# Designing a Helical Minibinder against a YhcH/YjgK/YiaL Family Protein

The target is a YhcH/YjgK/YiaL family protein from Desulfocurvibacter africanus. The binder is a 65-residue minibinder that meets it with two helices.

Target sequence: MIADVVENWSQYFGNRLDDALEFLRKLDASSPDGEFQIRGADLFARVFGYQTRPRDQNNMEAHRRYIDIQAVLSGAEILEWHPLEGLTAMSAYSSEKDAIVLGRPERPQGLTVLAPGRFAAYFPQDAHMGQIAFCAPEPIRKVVFKVALPLVQAAKL

Starting binder sequence: LKEIIKELKSILEEVQFIELELYEIIEKYPFKSKQEKITIKFAILLIFNEIEGDLRRIIFNLENA

Backbone model:
């Protein structure tokens, strides 16, 4: 997984995702909800909002076809991550959703704070659980980029 | 270089462990107000994010040198 400030985006991705970075820089808290193609099915963005909630209301998920790059337009949340190794599947892999649901561990391997000006990237080996509130449920506006693996394989971590 | 990268990855894992220990202490601590808890929790988690980000960037740069 990667977690850093947006200013360091190109240190990880080089110029491979300059169009995604440009798209991110044009977004703000008032940007409409939707799914936006950047490079067809290979690179697209989802813009949406939700209320953050207590940790115990979520489970871990992972993806196989796409990397998630997550950024916040307004608000903040805690994200938990864990290696996919050592987690118990709660669902079969859904090719339609590109997702598997995994049981929430007693303890994650790491935490990250996602807030405006920061991003996190989750690769197929990275299980993650977001939407976690600091204290009480609060509104958040978010963008998630779906990046097909071939676009970033040379920038592996 | 491989041995240096291995040690830096081990340090990153230790930082993550320390962060989780501190997070659990913060969750159980009897703060005087909700706002005090939010302020301290956010500041501490952001500092750890910065340290981890620096370690991840150094590791990435060494692996791709």
């Amino acid at each position: 997984m990667i977690a850093d400030v947006v200013e360091n985006w190109s240190q990880y991705f080089g110029n491979r995702l300059d169009d995604a970075l440009e798209f991110l820089r044009k977004l703000d808290a008032s940007s409409p909800d939707g799914e936006f193609q950047i490079r067809g099915a290979d690179l697209f963005a989802r813009v949406f909002g939700y209320q953050t909630r207590p940790r115990d209301q979520n489970n871990m998920e992972a993806h196989r076809r796409y990397i998630d790059i997550q950024a916040v337009l307004s608000g903040a949340e805690i994200l938990e991550w864990h290696p996919l190794e050592g987690l118990t599947a709660m669902s079969a892999y859904s090719s339609e959703k590109d997702a598997i649901v995994l049981g929430r561990p007693e303890r994650p391997q790491g935490l990250t704070v996602l807030a405006p000006g920061r991003f996190a990237a989750y690769f197929p080996q990275d299980a993650h659980m977001g939407q976690i509130a600091f204290c009480a449920p609060e509104p958040i506006r978010k963008v998630v980029f779906k990046v097909a693996l071939p676009l970033v394989q040379a920038a592996k971590l | 270089l491989k041995e240096i990268i291995k040690e830096l990855k081990s340090i990153l894992e230790e930082v993550q462990f320390i962060e989780l220990e501190l997070y659990e202490i913060i969750e159980k601590y009897p703060f005087k107000s909700k706002q005090e808890k939010i302020t301290i929790k956010f500041a501490i988690l952001l500092i750890f994010n910065e340290i981890e980000g620096d370690l991840r960037r150094i590791i990435f740069n060494l692996e791709n040198a």

The site poses a mixed chemical problem. Target residues Ile78, Leu111, Val113 and Phe134 offer greasy surface that wants nonpolar partners, while the target's Arg107 and Asp4 carry opposite charges that want answering. In the starting design, helix 1 of the binder laid Leu20 and Tyr23 near Leu111 and set Glu21 and Glu24 against Arg107. Helix 2 placed Phe42 and Leu45 on the nonpolar strand residues, and Arg57 paired with Asp4.

Nothing here was tested at the bench: the structures are computed, and each effect was called from a prediction model's own score for the interface. Each round altered the best design so far, called the template.

## Round 1: R56I

The replacement was R56I, late in helix 2. Basically, it was predicted to push binding upward, so Ile56 entered the template. Arg56 had hydrogen-bonded to the backbone of the target's Met1 and packed against that residue. Ile56 only grazed Met1, Ile2, Ala3 and Tyr12 of the target. An uncharged side chain may suit these largely nonpolar neighbors better, though the contacts explain the gain only in part: binder residues Lys34, Phe42 and Leu45 each lost a packing contact, while Glu19 gained one on Leu111.

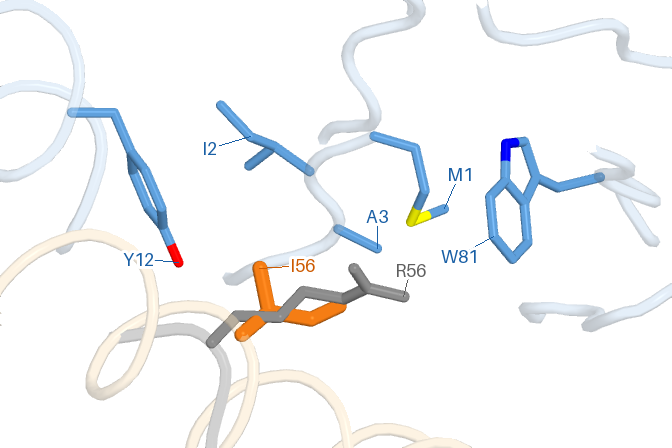
Close-up of R56I, with the old side chain gray, the new one orange and target residues Met1, Ile2, Ala3, Tyr12 and Trp81 blue. These views use one predicted model apiece and draw its polar contacts as dashes; some don't hold up in repeat predictions, and the text doesn't count them.

## Round 2: R57V

The next replacement, R57V, sat one residue along helix 2. The variant's grip on the target was predicted to loosen greatly, and the template kept Arg57. That arginine formed a salt bridge with the target's Asp4 and packed against Asn8, Gln11 and Tyr12. With Val57 the model could not place the binder reliably, so there are no new contacts to read. The likely reason is charge: valine has none with which to answer Asp4. As this was a single replacement, the predicted loss belongs to it.

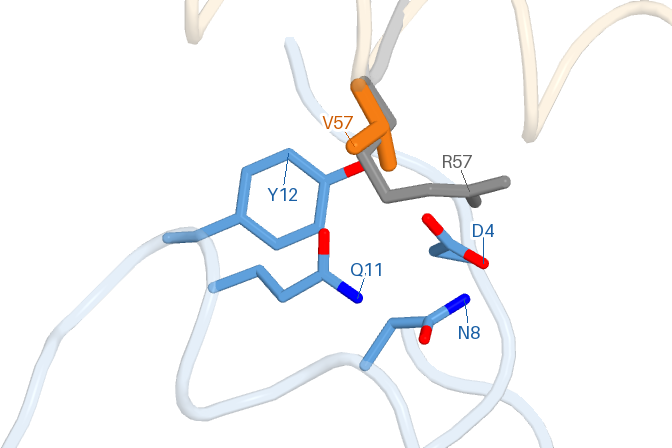
Close-up of R57V, the variant laid onto the earlier design's pose, with target residues Asp4, Asn8, Gln11 and Tyr12.

## Round 3: E13I, Y23F and K41R

Three replacements came together: E13I and Y23F in helix 1, and K41R in helix 2. The variant's interface was likely much worse than the template's, by prediction, and none was kept. Glu13 had made only slight contact with the target's Gln109. Tyr23 had packed on Ile78 and Leu111, and Lys41 had packed on Phe134 while hydrogen-bonding to its backbone. The variant had no dependable predicted placement. Since Y23F keeps the aromatic ring and K41R keeps the positive charge, the contacts do not show which change did the harm.

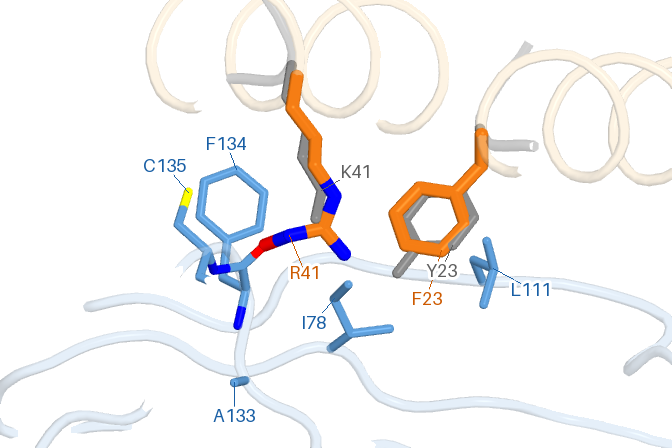
Close-up of K41R and Y23F, with target residues Ile78, Leu111, Ala133, Phe134 and Cys135.

## Round 4: F17D, I38R and N49D

This round combined F17D in helix 1 with I38R and N49D in helix 2. As a variant of the template, it was predicted to be a stronger binder of the target, and all three replacements were carried forward.

Phe17 had hardly met the target's Arg107; Asp17 formed a salt bridge with it, and the binder's backbone there added a hydrogen bond. Ile38 had packed on Cys135; Arg38 packed on Phe134 and Cys135 and paired with Glu138. Asn49 had hydrogen-bonded to Thr112 and to the backbone of Val113; Asp49 kept the second bond and gained a salt bridge with Arg118. New charge pairs probably helped, but their shares cannot be separated. There was also a cost, as the binder's Glu21 and Glu24 lost their salt bridges with Arg107.

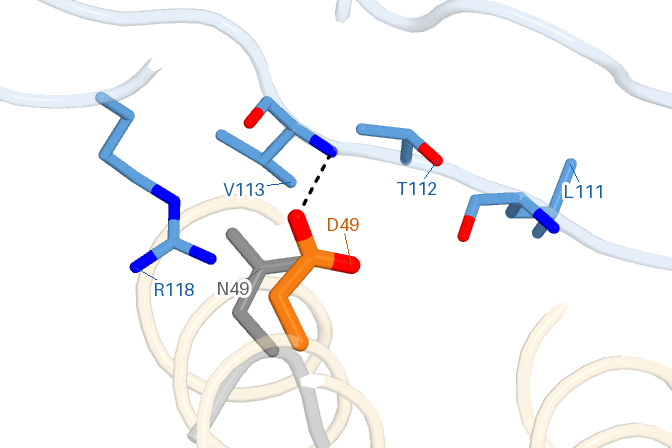
Close-up of N49D, with target residues Leu111, Thr112, Val113 and Arg118.

## Round 5: L46G

L46G removed a side chain from the middle of helix 2. Basically, it was predicted to push binding nowhere, and the template kept Leu46. The leucine had packed on the target's Arg118, and Gly46 made no lasting contact. Phe42 also lost its packing on Val113 and Ala115, and Lys34 its packing on Cys135. In return, Asp49 gained a hydrogen bond to Thr112 and packed on Arg118, while Gln16 packed on Gly110. These gains may have offset the losses.

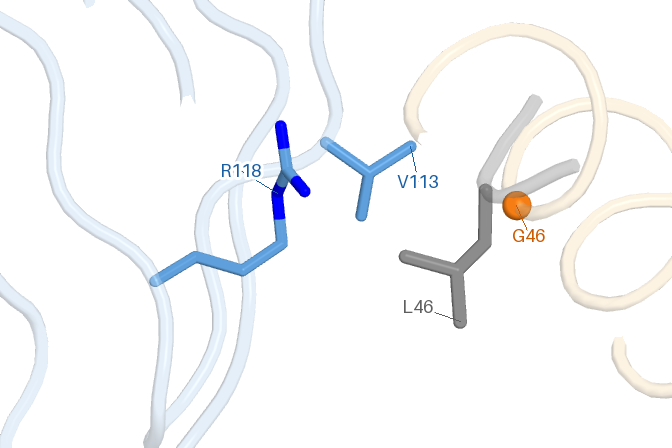
Close-up of L46G, with target residues Val113 and Arg118.

## Round 6: R38T, L45F and L46Q

Three helix 2 replacements were made at once: R38T, L45F and L46Q. The variant's grip on the target was predicted to loosen greatly, and the template stood. Thr38 still packed on the target's Cys135 but lost Phe134 and the salt bridge with Glu138, as an uncharged side chain must. Phe45 packed on Leu111 and Phe134 instead of Ile78. Gln46 lost the contact with Arg118, a loss that L46G had survived. Suspicion therefore falls more on positions 38 and 45, but this round cannot settle it.

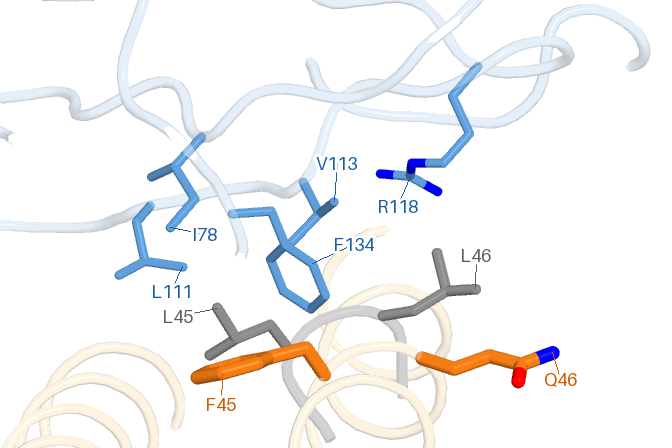
Close-up of L45F and L46Q, with target residues Ile78, Leu111, Val113, Arg118 and Phe134.

## Round 7: E13A, E21S, E52R and R57M

The set was E13A and E21S in helix 1, with E52R and R57M in helix 2. Its interface was likely much worse than the template's, by prediction, and nothing was kept. The three glutamates had made only light contact, with the target's Gln109, Arg107 and Leu111 respectively. Arg57 had much more to lose: its salt bridge with Asp4 and its packing on Asn8, Gln11 and Tyr12. The variant had no trustworthy pose. Methionine, like valine, cannot pair with Asp4, which may account for much of the damage, though the other three changes remain possible contributors.

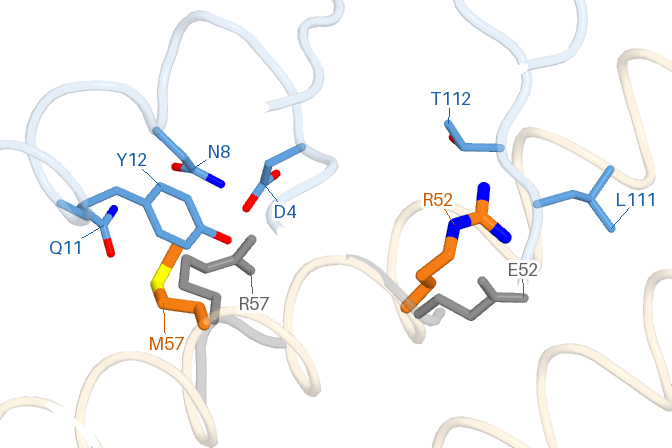
Close-up of R57M and E52R, with target residues Asp4, Asn8, Gln11, Tyr12, Leu111 and Thr112.

## Round 8: Q16E, E19F, F42L and E63G

Here Q16E and E19F altered helix 1, while F42L and E63G altered helix 2. As a variant of the template, the combination was predicted to be a far weaker binder of the target, and it was dropped. Glu16 gained a hydrogen bond to the target's Gln109, and Phe19 packed on Leu111 as Glu19 had. Leu42 kept Phe134 but lost Ala76, Val113 and Ala115. Gly63 lost a faint touch on Lys156 and Leu157. Leu45 also came away from Ile78. These contacts do not single out a cause.

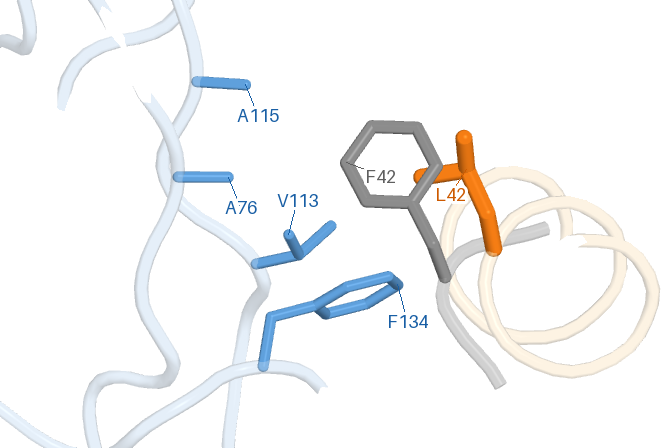
Close-up of F42L, with target residues Ala76, Val113, Ala115 and Phe134.

## Round 9: E21K

E21K reversed a charge in helix 1. Basically, it was predicted to push binding downward, and the template kept Glu21. Both the old and the new side chain lay only at the edge of contact with the target's Arg107. Two positive charges near each other should repel, which is a plausible reason for the loss. Farther off, the binder's Asp49 lost its salt bridge with Arg118 and Phe60 lost its packing on Ala155. With just one replacement made, the predicted effect is its own.

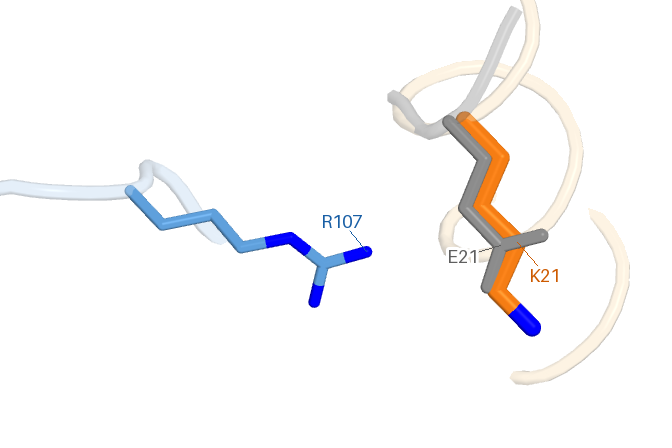
Close-up of E21K, with target residue Arg107.

## Round 10: D17F, L20E, L45D and N61D

D17F and L20E in helix 1 were joined by L45D and N61D in helix 2. The variant's grip on the target was predicted to loosen greatly, so the template was unchanged. The binder took up a different pose, in which none of the four new side chains held a lasting contact. Lost with the old pose were Asp17's salt bridge with Arg107, Leu20's packing on Arg107, Pro108 and Leu111, and Leu45's packing on Ile78. Placing acids at two nonpolar positions, 20 and 45, may have been costly, but the four effects cannot be told apart.

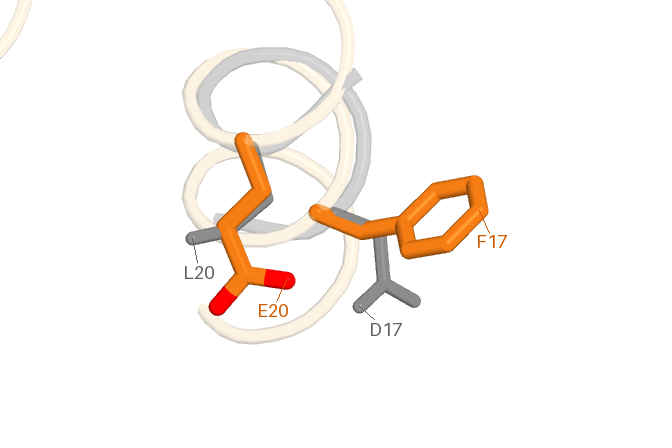
Close-up of L20E and D17F, the old binder laid onto the new pose, with no target residue close enough to be drawn.

## Round 11: Q16H, E52F, I56F and N64W

Q16H in helix 1 was combined with E52F, I56F and N64W in helix 2. The interface was likely much worse than the template's, by prediction, and all four were discarded. Gln16, Glu52 and Ile56 had each met the target only lightly. Asn64 had hydrogen-bonded to the backbone of Lys156 and packed on that residue. No reliable pose emerged for the variant. Three of the changes brought in bulky aromatic rings, which may have been hard to accommodate, but no single culprit can be named.

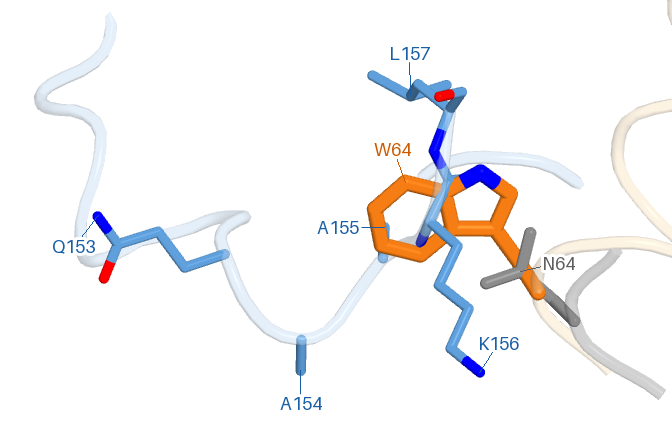
Close-up of N64W, the variant laid onto the earlier design's pose, with target residues Gln153, Ala154, Ala155, Lys156 and Leu157.

## Round 12: L20E, K41V and R57Y

This round joined L20E in helix 1 to K41V and R57Y in helix 2. As a variant of the template, it was predicted to be a far weaker binder of the target, and the template held. Each position had been well engaged: Leu20 on the target's Arg107, Pro108 and Leu111; Lys41 on Phe134 and its backbone; Arg57 on Asp4 and the nearby helix. The model found no convincing placement for the variant. Tyr57 offers no positive charge to Asp4, and Val41 has no side-chain group to hydrogen-bond, so either could have contributed.

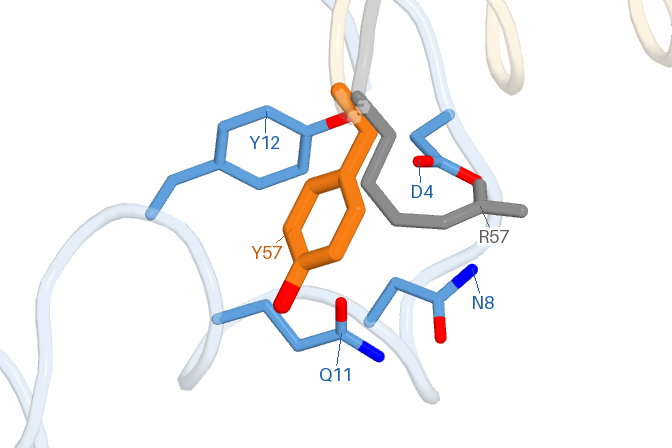
Close-up of R57Y, the variant laid onto the earlier design's pose, with target residues Asp4, Asn8, Gln11 and Tyr12.

## Round 13: F42L, G53H, R57H and N64Y

All four replacements fell in helix 2: F42L, G53H, R57H and N64Y. Basically, they were predicted to push binding sharply downward, and none was retained. Phe42 had packed on the target's Ala76, Val113, Ala115 and Phe134, Arg57 had paired with Asp4, and Asn64 had held Lys156. Gly53 had lightly touched Ala3, Asp4 and Tyr12. The variant's pose was too uncertain to interpret. Histidine is mostly uncharged near neutral pH, so it may answer Asp4 poorly, but the other changes confound that reading.

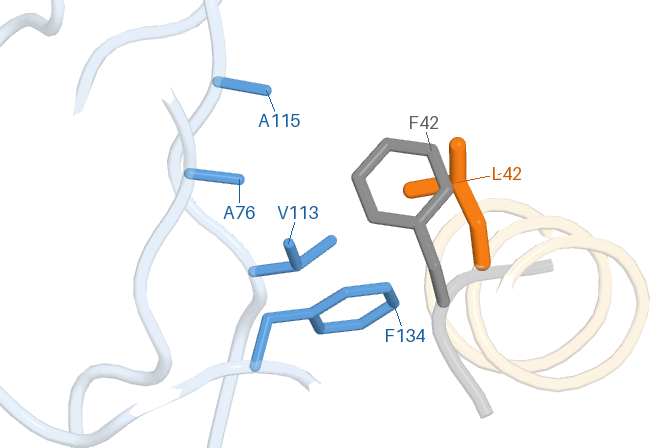
Close-up of F42L, with target residues Ala76, Val113, Ala115 and Phe134.

## Round 14: Q16N, R38Q and E63I

Q16N in helix 1 was tried with R38Q and E63I in helix 2. The variant's grip on the target was predicted to loosen greatly, leaving the template as it was. Gln16 had grazed the target's Trp81 and Gln109, and Glu63 had done the same with Lys156 and Leu157. Arg38 had done more, packing on Phe134 and Cys135 and pairing with Glu138. Again the model gave no firm placement. Glutamine, being neutral, cannot replace that salt bridge, which may be part of the reason.

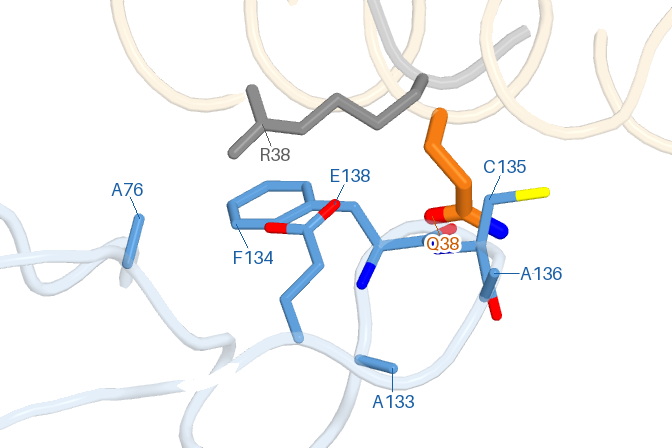
Close-up of R38Q, the variant laid onto the earlier design's pose, with target residues Ala76, Ala133, Phe134, Cys135, Ala136 and Glu138.

## Round 15: E19D, F42W and F60L

E19D in helix 1 was paired with F42W and F60L in helix 2. The interface was likely much worse than the template's, by prediction, and the set was rejected. Asp19 barely reached the target's Leu111. Trp42 still packed on Val113, Ala115 and Phe134, losing only Ala76. Leu60 kept Tyr12 but lost Ala155. Elsewhere, Leu45 lost Ile78 and Asp49 lost its packing on Val113. These modest contact losses do not clearly explain so large a predicted drop.

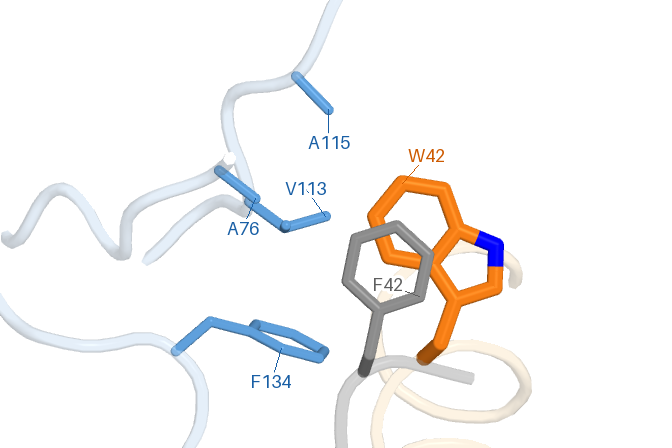
Close-up of F42W, with target residues Ala76, Val113, Ala115 and Phe134.

## Round 16: F42I, D49S, E50Q and F60H

Four helix 2 replacements were combined: F42I, D49S, E50Q and F60H. As a variant of the template, this one was predicted to be an equally effective binder of the target, so the template did not change. Ile42 kept only Phe134. Ser49 gave up the salt bridge with Arg118 but hydrogen-bonded to Thr112 and to the backbone of Val113, and the binder's backbone there bonded to Arg118. Gln50 stayed at the edge of contact with Arg118. His60 hydrogen-bonded to the backbone of Gln11 and packed on Tyr12 and Leu157. New polar contacts may have made up for the lost charge pair and packing.

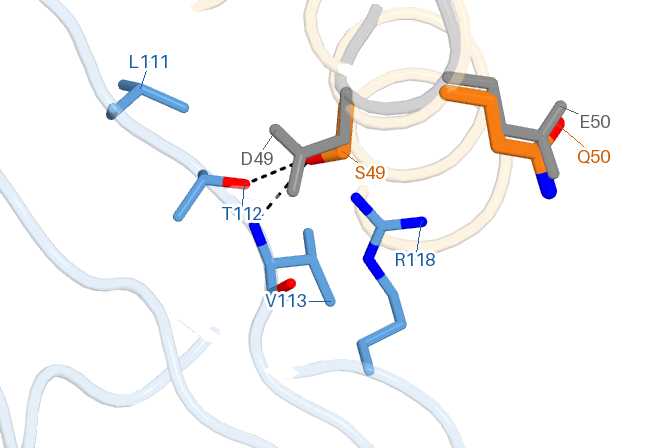
Close-up of D49S and E50Q, with target residues Leu111, Thr112, Val113 and Arg118.

## Round 17: E19Y, E21D, L22M and L46G

E19Y, E21D and L22M in helix 1 were joined by L46G in helix 2. Basically, the set was predicted to push binding upward, and all four replacements entered the template. Tyr19 packed on the target's Leu111, as Glu19 had. Asp21 formed a salt bridge with Arg107 where Glu21 had only skimmed it, and the binder's Glu24 regained its own. Position 22 made no steady contact before or after. Gly46 again gave up Arg118, and Phe42 again lost Val113 and Ala115. Since L46G alone had been neutral, the improvement probably owes more to helix 1, where stronger charge pairing is a plausible cause.

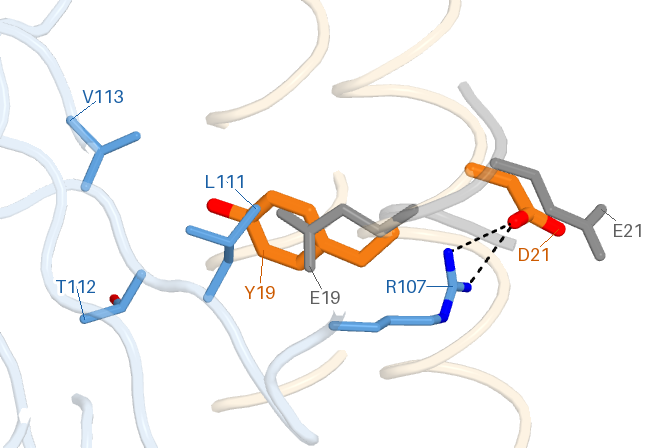
Close-up of E19Y and E21D, with target residues Arg107, Leu111, Thr112 and Val113.

## Round 18: Q16M

Q16M was a single replacement in helix 1. The variant's grip on the target was predicted neither to tighten nor to loosen, and the template kept Gln16. The glutamine had only skimmed the target's Trp81 and Gln109, whereas Met16 packed on Trp81. Nonpolar methionine suits an aromatic neighbor, yet this added contact brought no predicted benefit.

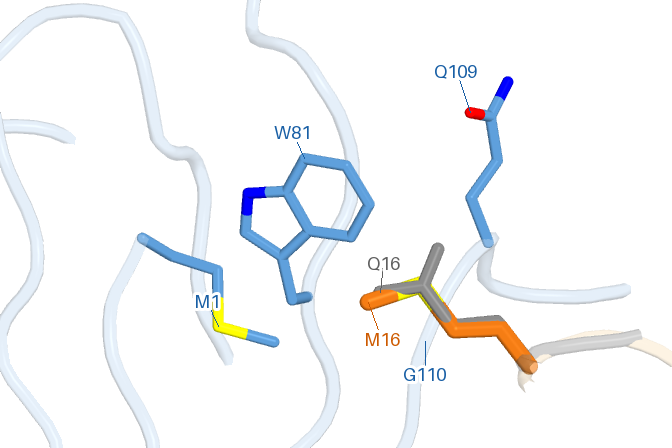
Close-up of Q16M, with target residues Met1, Trp81, Gln109 and Gly110.

## The final design

The best design overall was the template from round 17. It carries F17D, E19Y, E21D, L22M, I38R, L46G, N49D and R56I, and it is predicted to bind far better than the starting design.

Final binder sequence: LKEIIKELKSILEEVQDIYLDMYEIIEKYPFKSKQEKRTIKFAILGIFDEIEGDLIRIIFNLENA

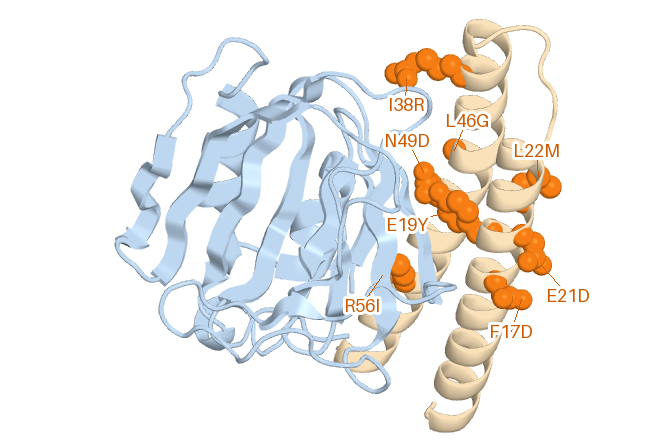
The whole final complex, target pale blue and binder pale orange, with the side chains that differ from the start shown as orange spheres.

## What this target wants from a binder

The predictions favor negative charge on helix 1 facing the target's Arg107. In the final model Asp17, Asp21 and Glu24 all pair with it. The clearest evidence is at position 21, where lysine alone was harmful; aspartate came in with an improving group.

On helix 2, the firmest lesson is Arg57, which pairs with the target's Asp4. Valine alone was predicted to be very damaging, and methionine, tyrosine and histidine each appeared in failing groups. Keep the arginine. Arg38, facing Glu138 beside Phe134 and Cys135, also looks valuable, since threonine and glutamine both came with large losses, though never alone. Position 49 wants a polar side chain that can hydrogen-bond near Thr112 and Val113. Aspartate adds a salt bridge with Arg118, but serine was tolerated in company.

Between these charges, nonpolar and aromatic side chains suit the strand surface: Leu20, Tyr19 and Tyr23 around Leu111, and Leu45 on Val113. Glutamate at 20 and aspartate at 45 appeared only in failing groups, so acids there are best avoided, with some doubt. Phe42 is less clear-cut, because isoleucine was tolerated in a group while leucine and tryptophan were not. An aromatic ring at 60 looks sensible near Tyr12, and isoleucine at 56 was favored over arginine on its own.

Lys41 and Asn64 are prudent to keep, as every group that changed them failed, though neither was tested alone. Positions 16 and 46 appear more forgiving: methionine at 16 and glycine at 46 were each neutral alone. The broad advice is to match charges first, keep nonpolar side chains on the strands, and remember that an extra contact does not guarantee a better prediction.